Side-chain replacements in a minibinder for an RNA helicase

The target is an ATP-dependent RNA helicase from Endopterygota, and the sequence used may represent just one domain. The site spans strands, helices and loops, mixing hydrophobic and polar side chains.

Target sequence: MQAMPVMLQKKHSLLACAPTGSGKTAAFLVPIIRDLETPKKAGFRALIVCPTRELARQILRECSRLCEGMNFKLHLITKTQKAEEVYSPEKTRRFDILISTPNRICFLLSENLLDLSGVQWLADS

Starting binder, 76 residues: SPLTRLETIKIILGFLAIIFENLSPEEIAEVLADIRKVAEKGKVTKETMKKIISKHYEDVEIKGDKLIIDPSKLKQ

Modelled complex:
């Protein structure tokens, strides 16, 4: 059976893995979107970690479709070159959901360019 | 000892970066299920993560506040 997303709240966390092409992407994204409720310009609150860049782009498209009309701000990390020109906690505060492969996130964290302290959801696919 | 939420995120991300590159999809699913189990109980620590990864890697070590995983030590 497919796992549900990991919620990193104080009492428990939810980590999910959905097979590519299973048609179950919405099953883990919808609970996250519902829990987030509205855009808040309070930095990243959900983190979706993907094994490949192609899957990350697919998840971005599906998440954008599910959020249509809700004004959530989604960000896909595509490059880490000159990252300090694009990323800082202040420059990314407008976003709600971060989508990426894990190595790119780890790099930006090591450079102190991301603030993930507000993340309550960690999902993978 | 317990980890902060940010420390938990960093540890899990480091593991995902390694396992996505090195394990089969079946093994990845097993690791993710194990991580979810400890996370649901609020028990993500360096020690519990070391136990999970040691099912798949030899010589996983704790050095200070970090876990050390050598991707070349994947169990056969």
């Amino acid at each position: 059976m497919q796992a549900m997303p990991v919620m990193l709240q104080k009492k428990h966390s939810l980590l999910a893995c959905a097979p590519t092409g299973s048609g179950k992407t919405a099953a883990f994204l919808v609970p996250i979107i519902r829990d987030l409720e509205t855009p808040k310009k309070a930095g990243f609150r959900a983190l979706i970690v993907c094994p490949t860049r192609e899957l990350a782009r697919q998840i971005l498209r599906e998440c954008s479709r599910l959020c249509e009309g809700m004004n959530f701000k989604l960000h896909l990390i595509t490059k880490t070159q000159k990252a300090e020109e694009v990323y800082s906690p202040e420059k990314t505060r407008r976003f709600d959901i971060l989508i990426s492969t894990p190595n790119r996130i780890c790099f930006l964290l090591s450079e102190n360019l991301l603030d993930l302290s507000g993340v309550q959801w960690l999902a993978d696919s | 000892s317990p980890l902060t939420r940010l420390e938990t995120i960093k540890i899990i991300l480091g593991f995902l970066a390694i396992i996505f590159e090195n394990l089969s999809p079946e093994e990845i699913a097993e690791v993710l299920a194990d991580i979810r189990k400890v996370a649901e109980k609020g028990k993500v620590t360096k020690e519990t993560m070391k136990k999970i990864i040691s099912k798949h890697y030899e010589d996983v070590e704790i050095k200070g506040d970090k876990l050390i995983i050598d991707p070349s030590k994947l169990k056969q």

All structures and binding effects here are computed, not measured. Target residues are always labelled as such; the others belong to the binder. Each round modifies the current lead, initially the starting design.

Problem 1. In the binder's first helix, L6 touches target L116 and I12 touches target L122. Say whether L6->S/I12->T hurts or helps predicted binding.

Solution. It hurts greatly, and no reliable binding pose emerges. Small polar side chains probably cover these leucines poorly, though neither replacement is tested alone.

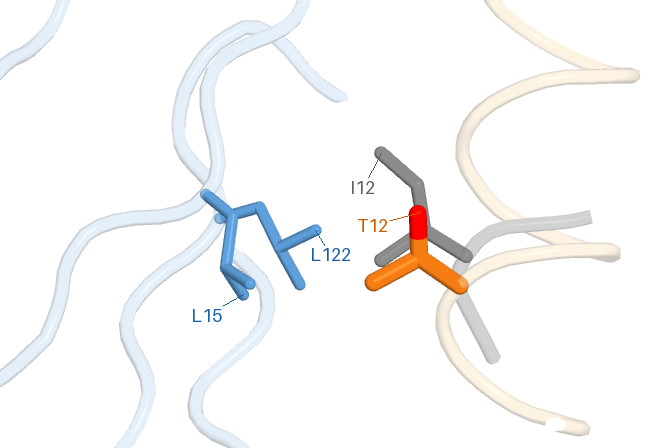
I12->T near target L15 and L122, with the old side chain gray, the new one orange and target residues blue. These views use one predicted model apiece and draw its polar contacts as dashes; a bond that most other predictions lack is treated as absent in the text.

Problem 2. L16 rests on target V49 and P102, while L32, in the second helix, meets target L15, C17 and D124. Judge L16->A/L32->S: does predicted binding drop?

Solution. Yes, it drops sharply, leaving the binder's placement uncertain. Shortening both leucines likely strips hydrophobic contact from two helices at once.

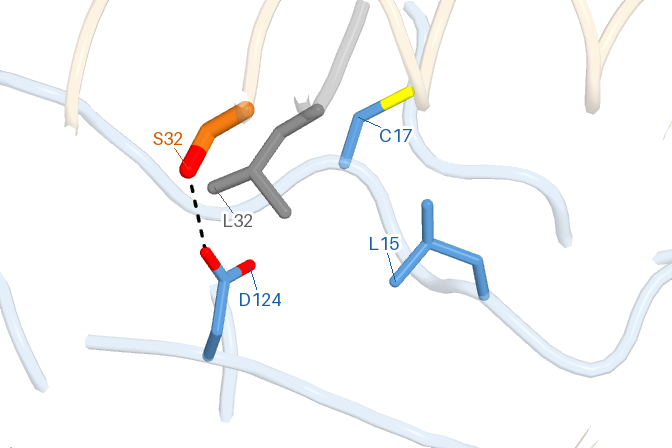
L32->S beside target L15, C17 and D124.

Problem 3. I9 contacts target L8 and V119, and L13 sits against target L47, V49 and I105. Does I9->Y/L13->F make the modelled binder stickier?

Solution. No, far less sticky, with no dependable pose. One or both rings may be too bulky for spaces that accommodate aliphatic side chains.

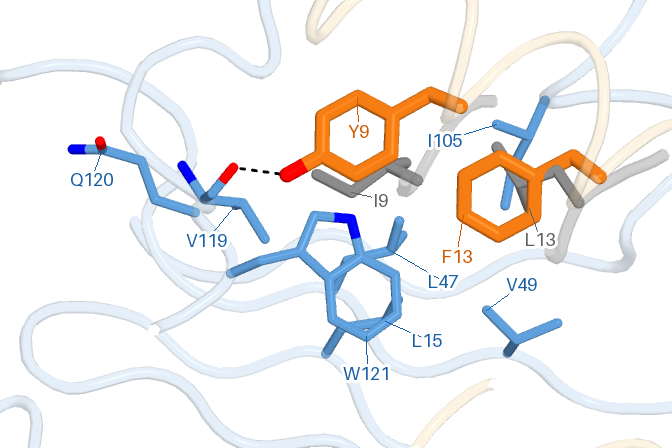
I9->Y/L13->F among target L47, V49, I105 and V119.

Problem 4. L13 faces target L47, V49 and I105, and second-helix R36 leans on target L15. Say whether L13->Y/R36->K hurts or helps predicted binding.

Solution. It hurts badly, and the complex becomes uncertain. Lysine preserves the charge, so suspicion falls on another ring at position 13, although the pairing prevents firm blame.

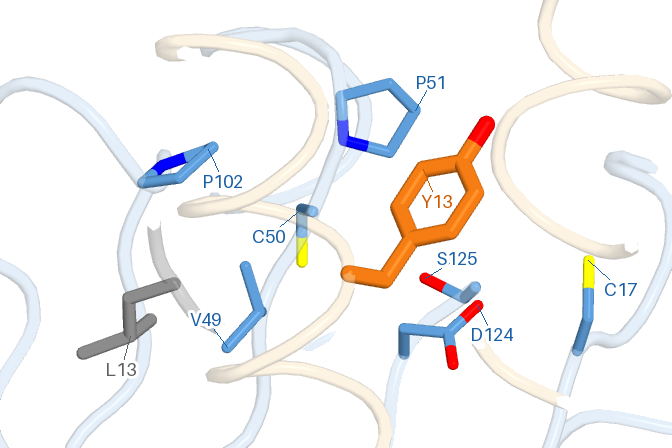
L13->Y overlaid on the earlier design's pose, near target V49, P51, P102 and D124.

Problem 5. F20 lies against target C50, P51 and P102, while second-helix A39 only grazes target H12 and S13. Judge F20->S/A39->L: does computed binding drop?

Solution. Yes, steeply, and the binder cannot be placed reliably. Aromatic rings stack well against proline, so serine plausibly gives up a useful contact; the leucine's effect is unresolved.

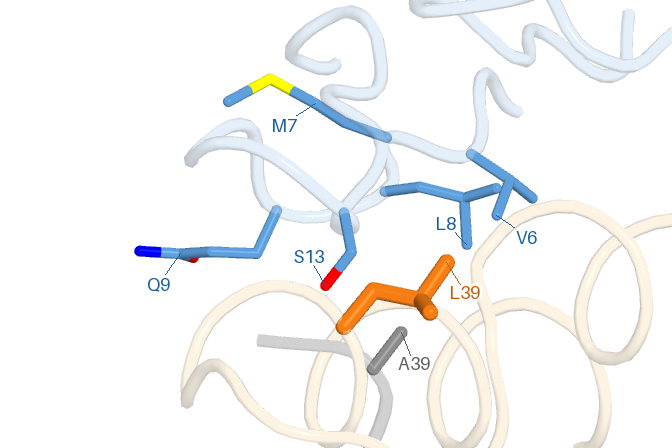
A39->L near target L8, Q9 and S13.

Problem 6. L16 covers target V49 and P102, and second-helix I35 touches target L15. Is L16->R/I35->L expected to make the binder stickier?

Solution. No, much less sticky, without a trustworthy pose. Pushing a charge into a nonpolar patch seems a likelier cause than exchanging isoleucine for its isomer.

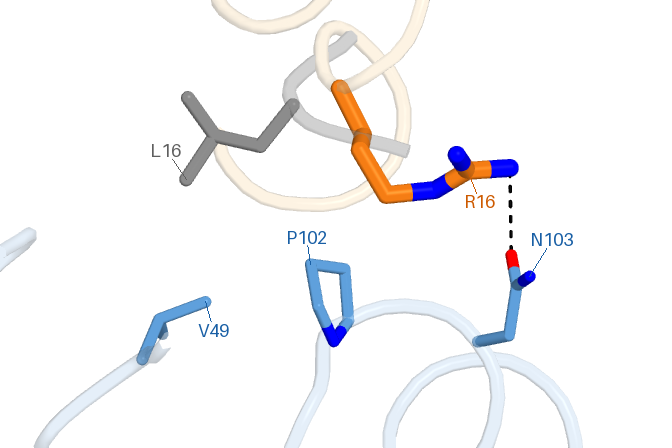
L16->R beside target V49, P102 and N103.

Problem 7. K10, in the first helix, just brushes target L109. Say whether K10->W hurts or helps predicted binding.

Solution. It hurts severely. No reliable structure is available to explain why so light a contact matters; tryptophan may crowd the site, or lysine's charge may be useful.

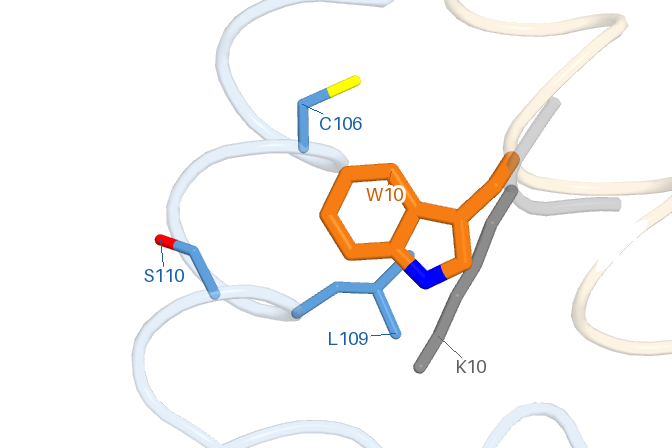
K10->W near target C106, L109 and S110.

Problem 8. R36 rests against target L15. Judge R36->V: does modelled binding drop?

Solution. Yes, it drops. V36 touches target V6 and L15, and F20 gains target D124. These added contacts do not explain the loss, though valine's poor helix-forming tendency could contribute.

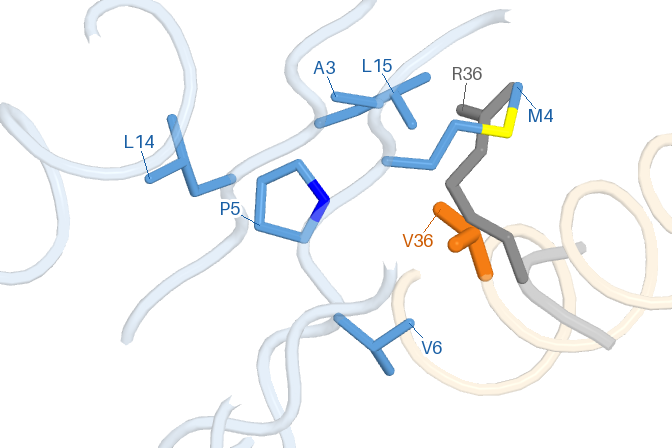
R36->V near target M4, V6 and L15.

Problem 9. R5, early in the first helix, contacts target L8. Does R5->L make the binder stickier in the prediction?

Solution. No, less sticky. L5 still meets target L8, but target L116 trades L6 for I9, while L13 gains target P102 and F20 gains target D124. Leucine may sacrifice arginine's reach without finding a new partner.

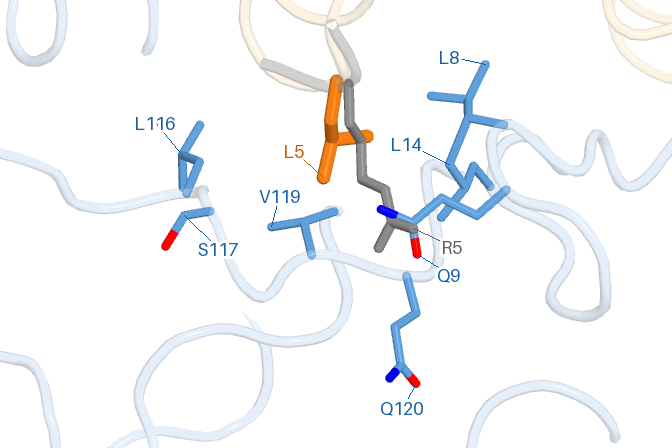
R5->L among target L8, Q9, V119 and Q120.

Problem 10. F20 covers target C50, P51 and P102, and A39 scarcely reaches target H12 and S13. Say whether F20->E/A39->Y hurts or helps computed binding.

Solution. It hurts. E20 retains target P51 but lies near the negative target D124, suggesting repulsion. Y39 meets target L8 and S13, and the binder shifts: R5 and I9 lose target L8, and L13 loses target V49.

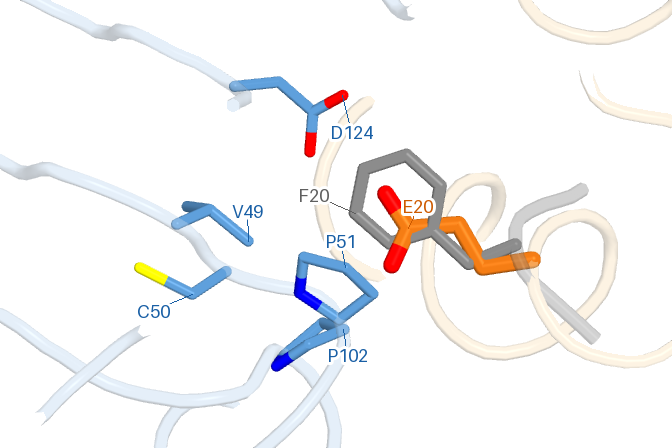
F20->E beside target P51, P102 and D124.

Problem 11. In the current lead, still the starting design, R5 touches target L8. Judge R5->F: does predicted binding drop?

Solution. No, it climbs, and this variant becomes the current lead. F5 contacts target L8, Q9, K10, V119 and Q120. L6 gains target S117, A17 gains target N103, and I9 exchanges target L8 for target L122. A broad, flat ring apparently bridges surfaces that leucine cannot, so hydrophobicity alone seems insufficient.

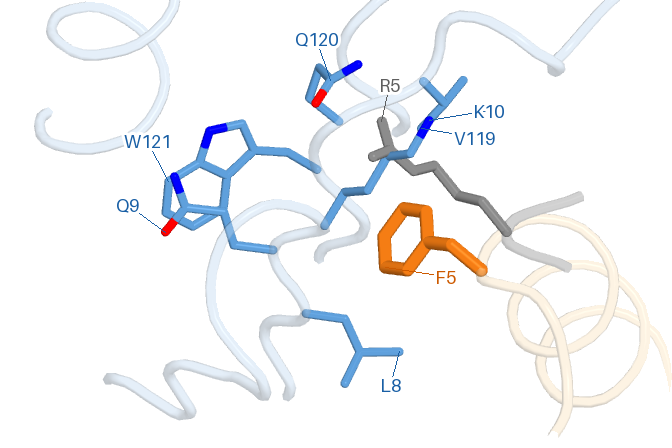
R5->F among target L8, Q9, K10, V119 and Q120.

Problem 12. F5 spans target L8, Q9, K10, V119 and Q120, and R36 now touches target M4. Does F5->E/R36->I make the modelled binder stickier?

Solution. No, far less sticky, with no credible pose. Both replacements could cost something: glutamate removes the helpful ring, and isoleucine is beta-branched like the unfavorable V36.

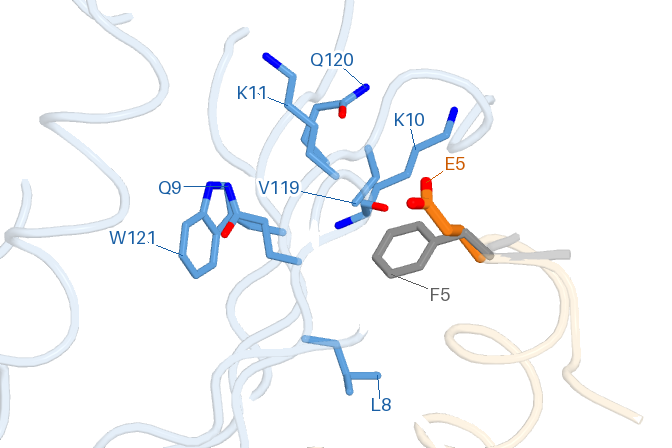
F5->E overlaid on the earlier design's pose, near target Q9, K10, V119 and Q120.

Problem 13. L13 contacts target L47, V49 and I105, and F20 contacts target C50, P51 and P102. Say whether L13->V/F20->Y hurts or helps predicted binding.

Solution. It helps, and both replacements join F5 in the current lead. V13 touches target P102 and I105, while Y20 keeps both target prolines and hydrogen-bonds to target D124. K10 settles against target L109, and L32 loses target D124. Tyrosine plausibly combines ring packing with a donor for the aspartate, but valine's smaller size may also contribute.

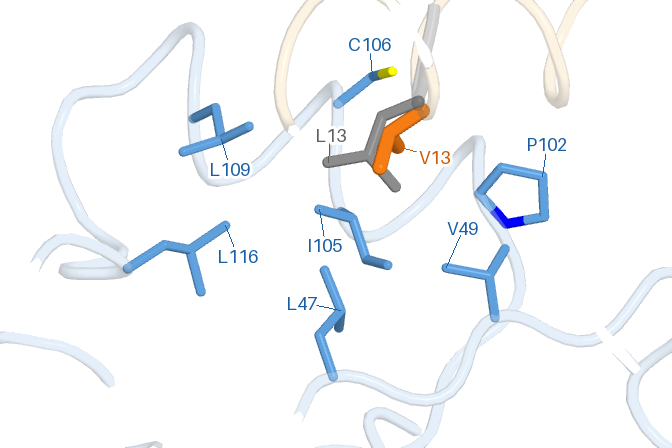
L13->V among target L47, V49, P102 and I105.

Problem 14. V13 sits against target P102 and I105. Judge V13->M: does computed binding drop?

Solution. Yes, it drops, even though M13 keeps both partners and adds target V49 and L122. The contacts alone do not explain this. A preference for compact side chains would fit both this result and the earlier aromatic variants at position 13.

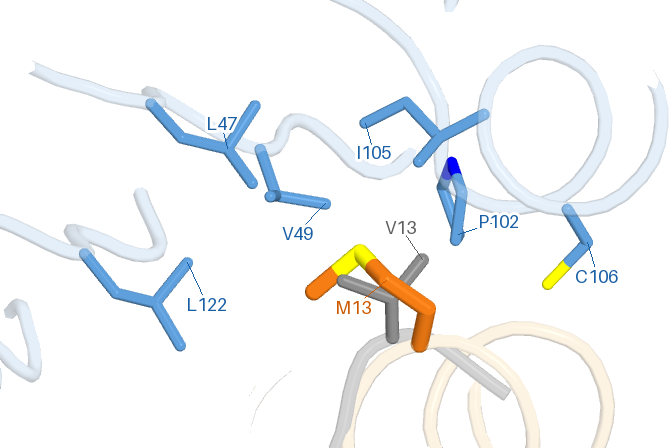
V13->M among target V49, P102, I105 and L122.

Problem 15. L6 touches target L116 and S117, while A39 now skims target L8, L15 and C17. Is L6->E/A39->F expected to make the binder stickier?

Solution. Yes, stickier, and both enter the current lead. E6 keeps the leucine's partners and hydrogen-bonds to the backbone of target S117, despite the like charge of nearby target D115. F39 meets target Q9. Y20 gains target C50 and L32 regains target D124, while R36 loses a hydrogen bond to the backbone of target M4. The new hydrogen bond, the added ring or both may account for the gain.

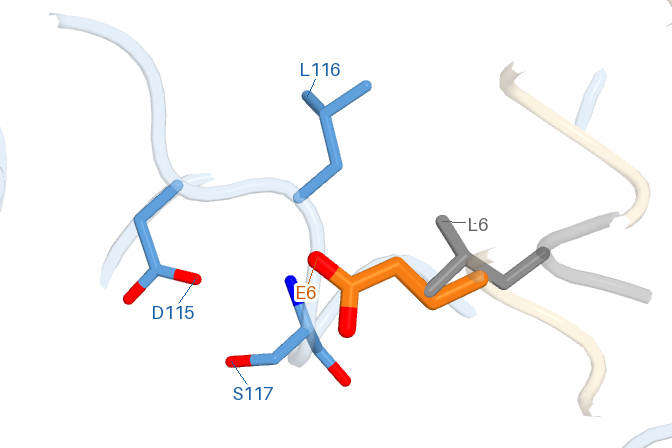
L6->E beside target D115, L116 and S117.

Problem 16. Neither E30, in the second helix, nor K46, in the third, has a lasting target contact. Say whether E30->K/K46->R hurts or helps predicted binding.

Solution. Neither: it stays about the same, and the current lead is kept. The new side chains also lack steady contacts, which probably explains the indifference, although F39 picks up target S13.

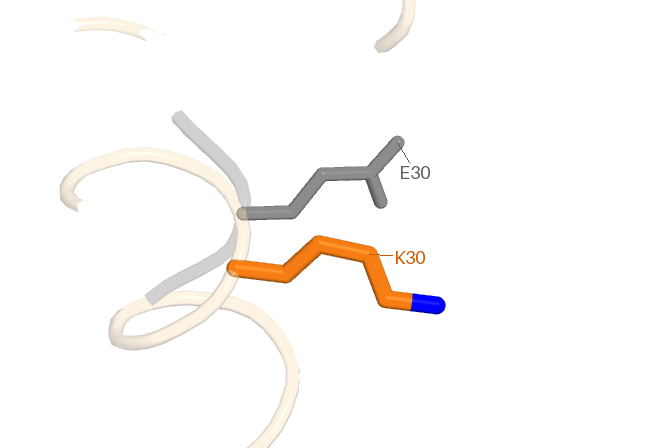
E30->K, with no target residue near enough to draw.

The best design comes from round 15 and carries R5->F/L6->E/L13->V/F20->Y/A39->F. Its interface is modelled with confidence, and its predicted binding is far better than the starting design's.

Final sequence: SPLTFEETIKIIVGFLAIIYENLSPEEIAEVLADIRKVFEKGKVTKETMKKIISKHYEDVEIKGDKLIIDPSKLKQ

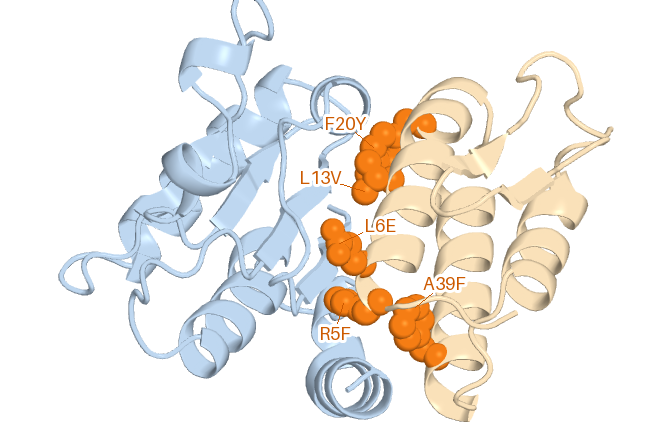
The whole final complex, with the target pale blue, the binder pale orange and side chains that differ from the start as orange spheres.

For this target, the predictions favor an interface carried mainly by the binder's first helix. Position 5 does best with phenylalanine against target Q9, V119 and Q120, the only gain traced to a single replacement. Position 13 appears to suit compact valine against target P102 and I105. Position 20 appears to need a ring over target P51 and P102, with tyrosine adding a hydrogen bond to target D124.

The predictions also favor keeping aliphatic I9, I12 and L16 against target V119, L122 and V49 respectively, along with L32, though all were changed only in pairs. K10 and R36 each outperform the one alternative tested alone. Glutamate at position 6, reaching the target backbone, and phenylalanine at position 39 are favored together.

The choices to avoid, on these predictions, are long or aromatic side chains at 13, tryptophan at 10, leucine at 5, beta-branching at 36, an acid at 5 or 20, and small or charged replacements for the hydrophobic core of the interface. Extra contacts alone do not guarantee better predicted binding.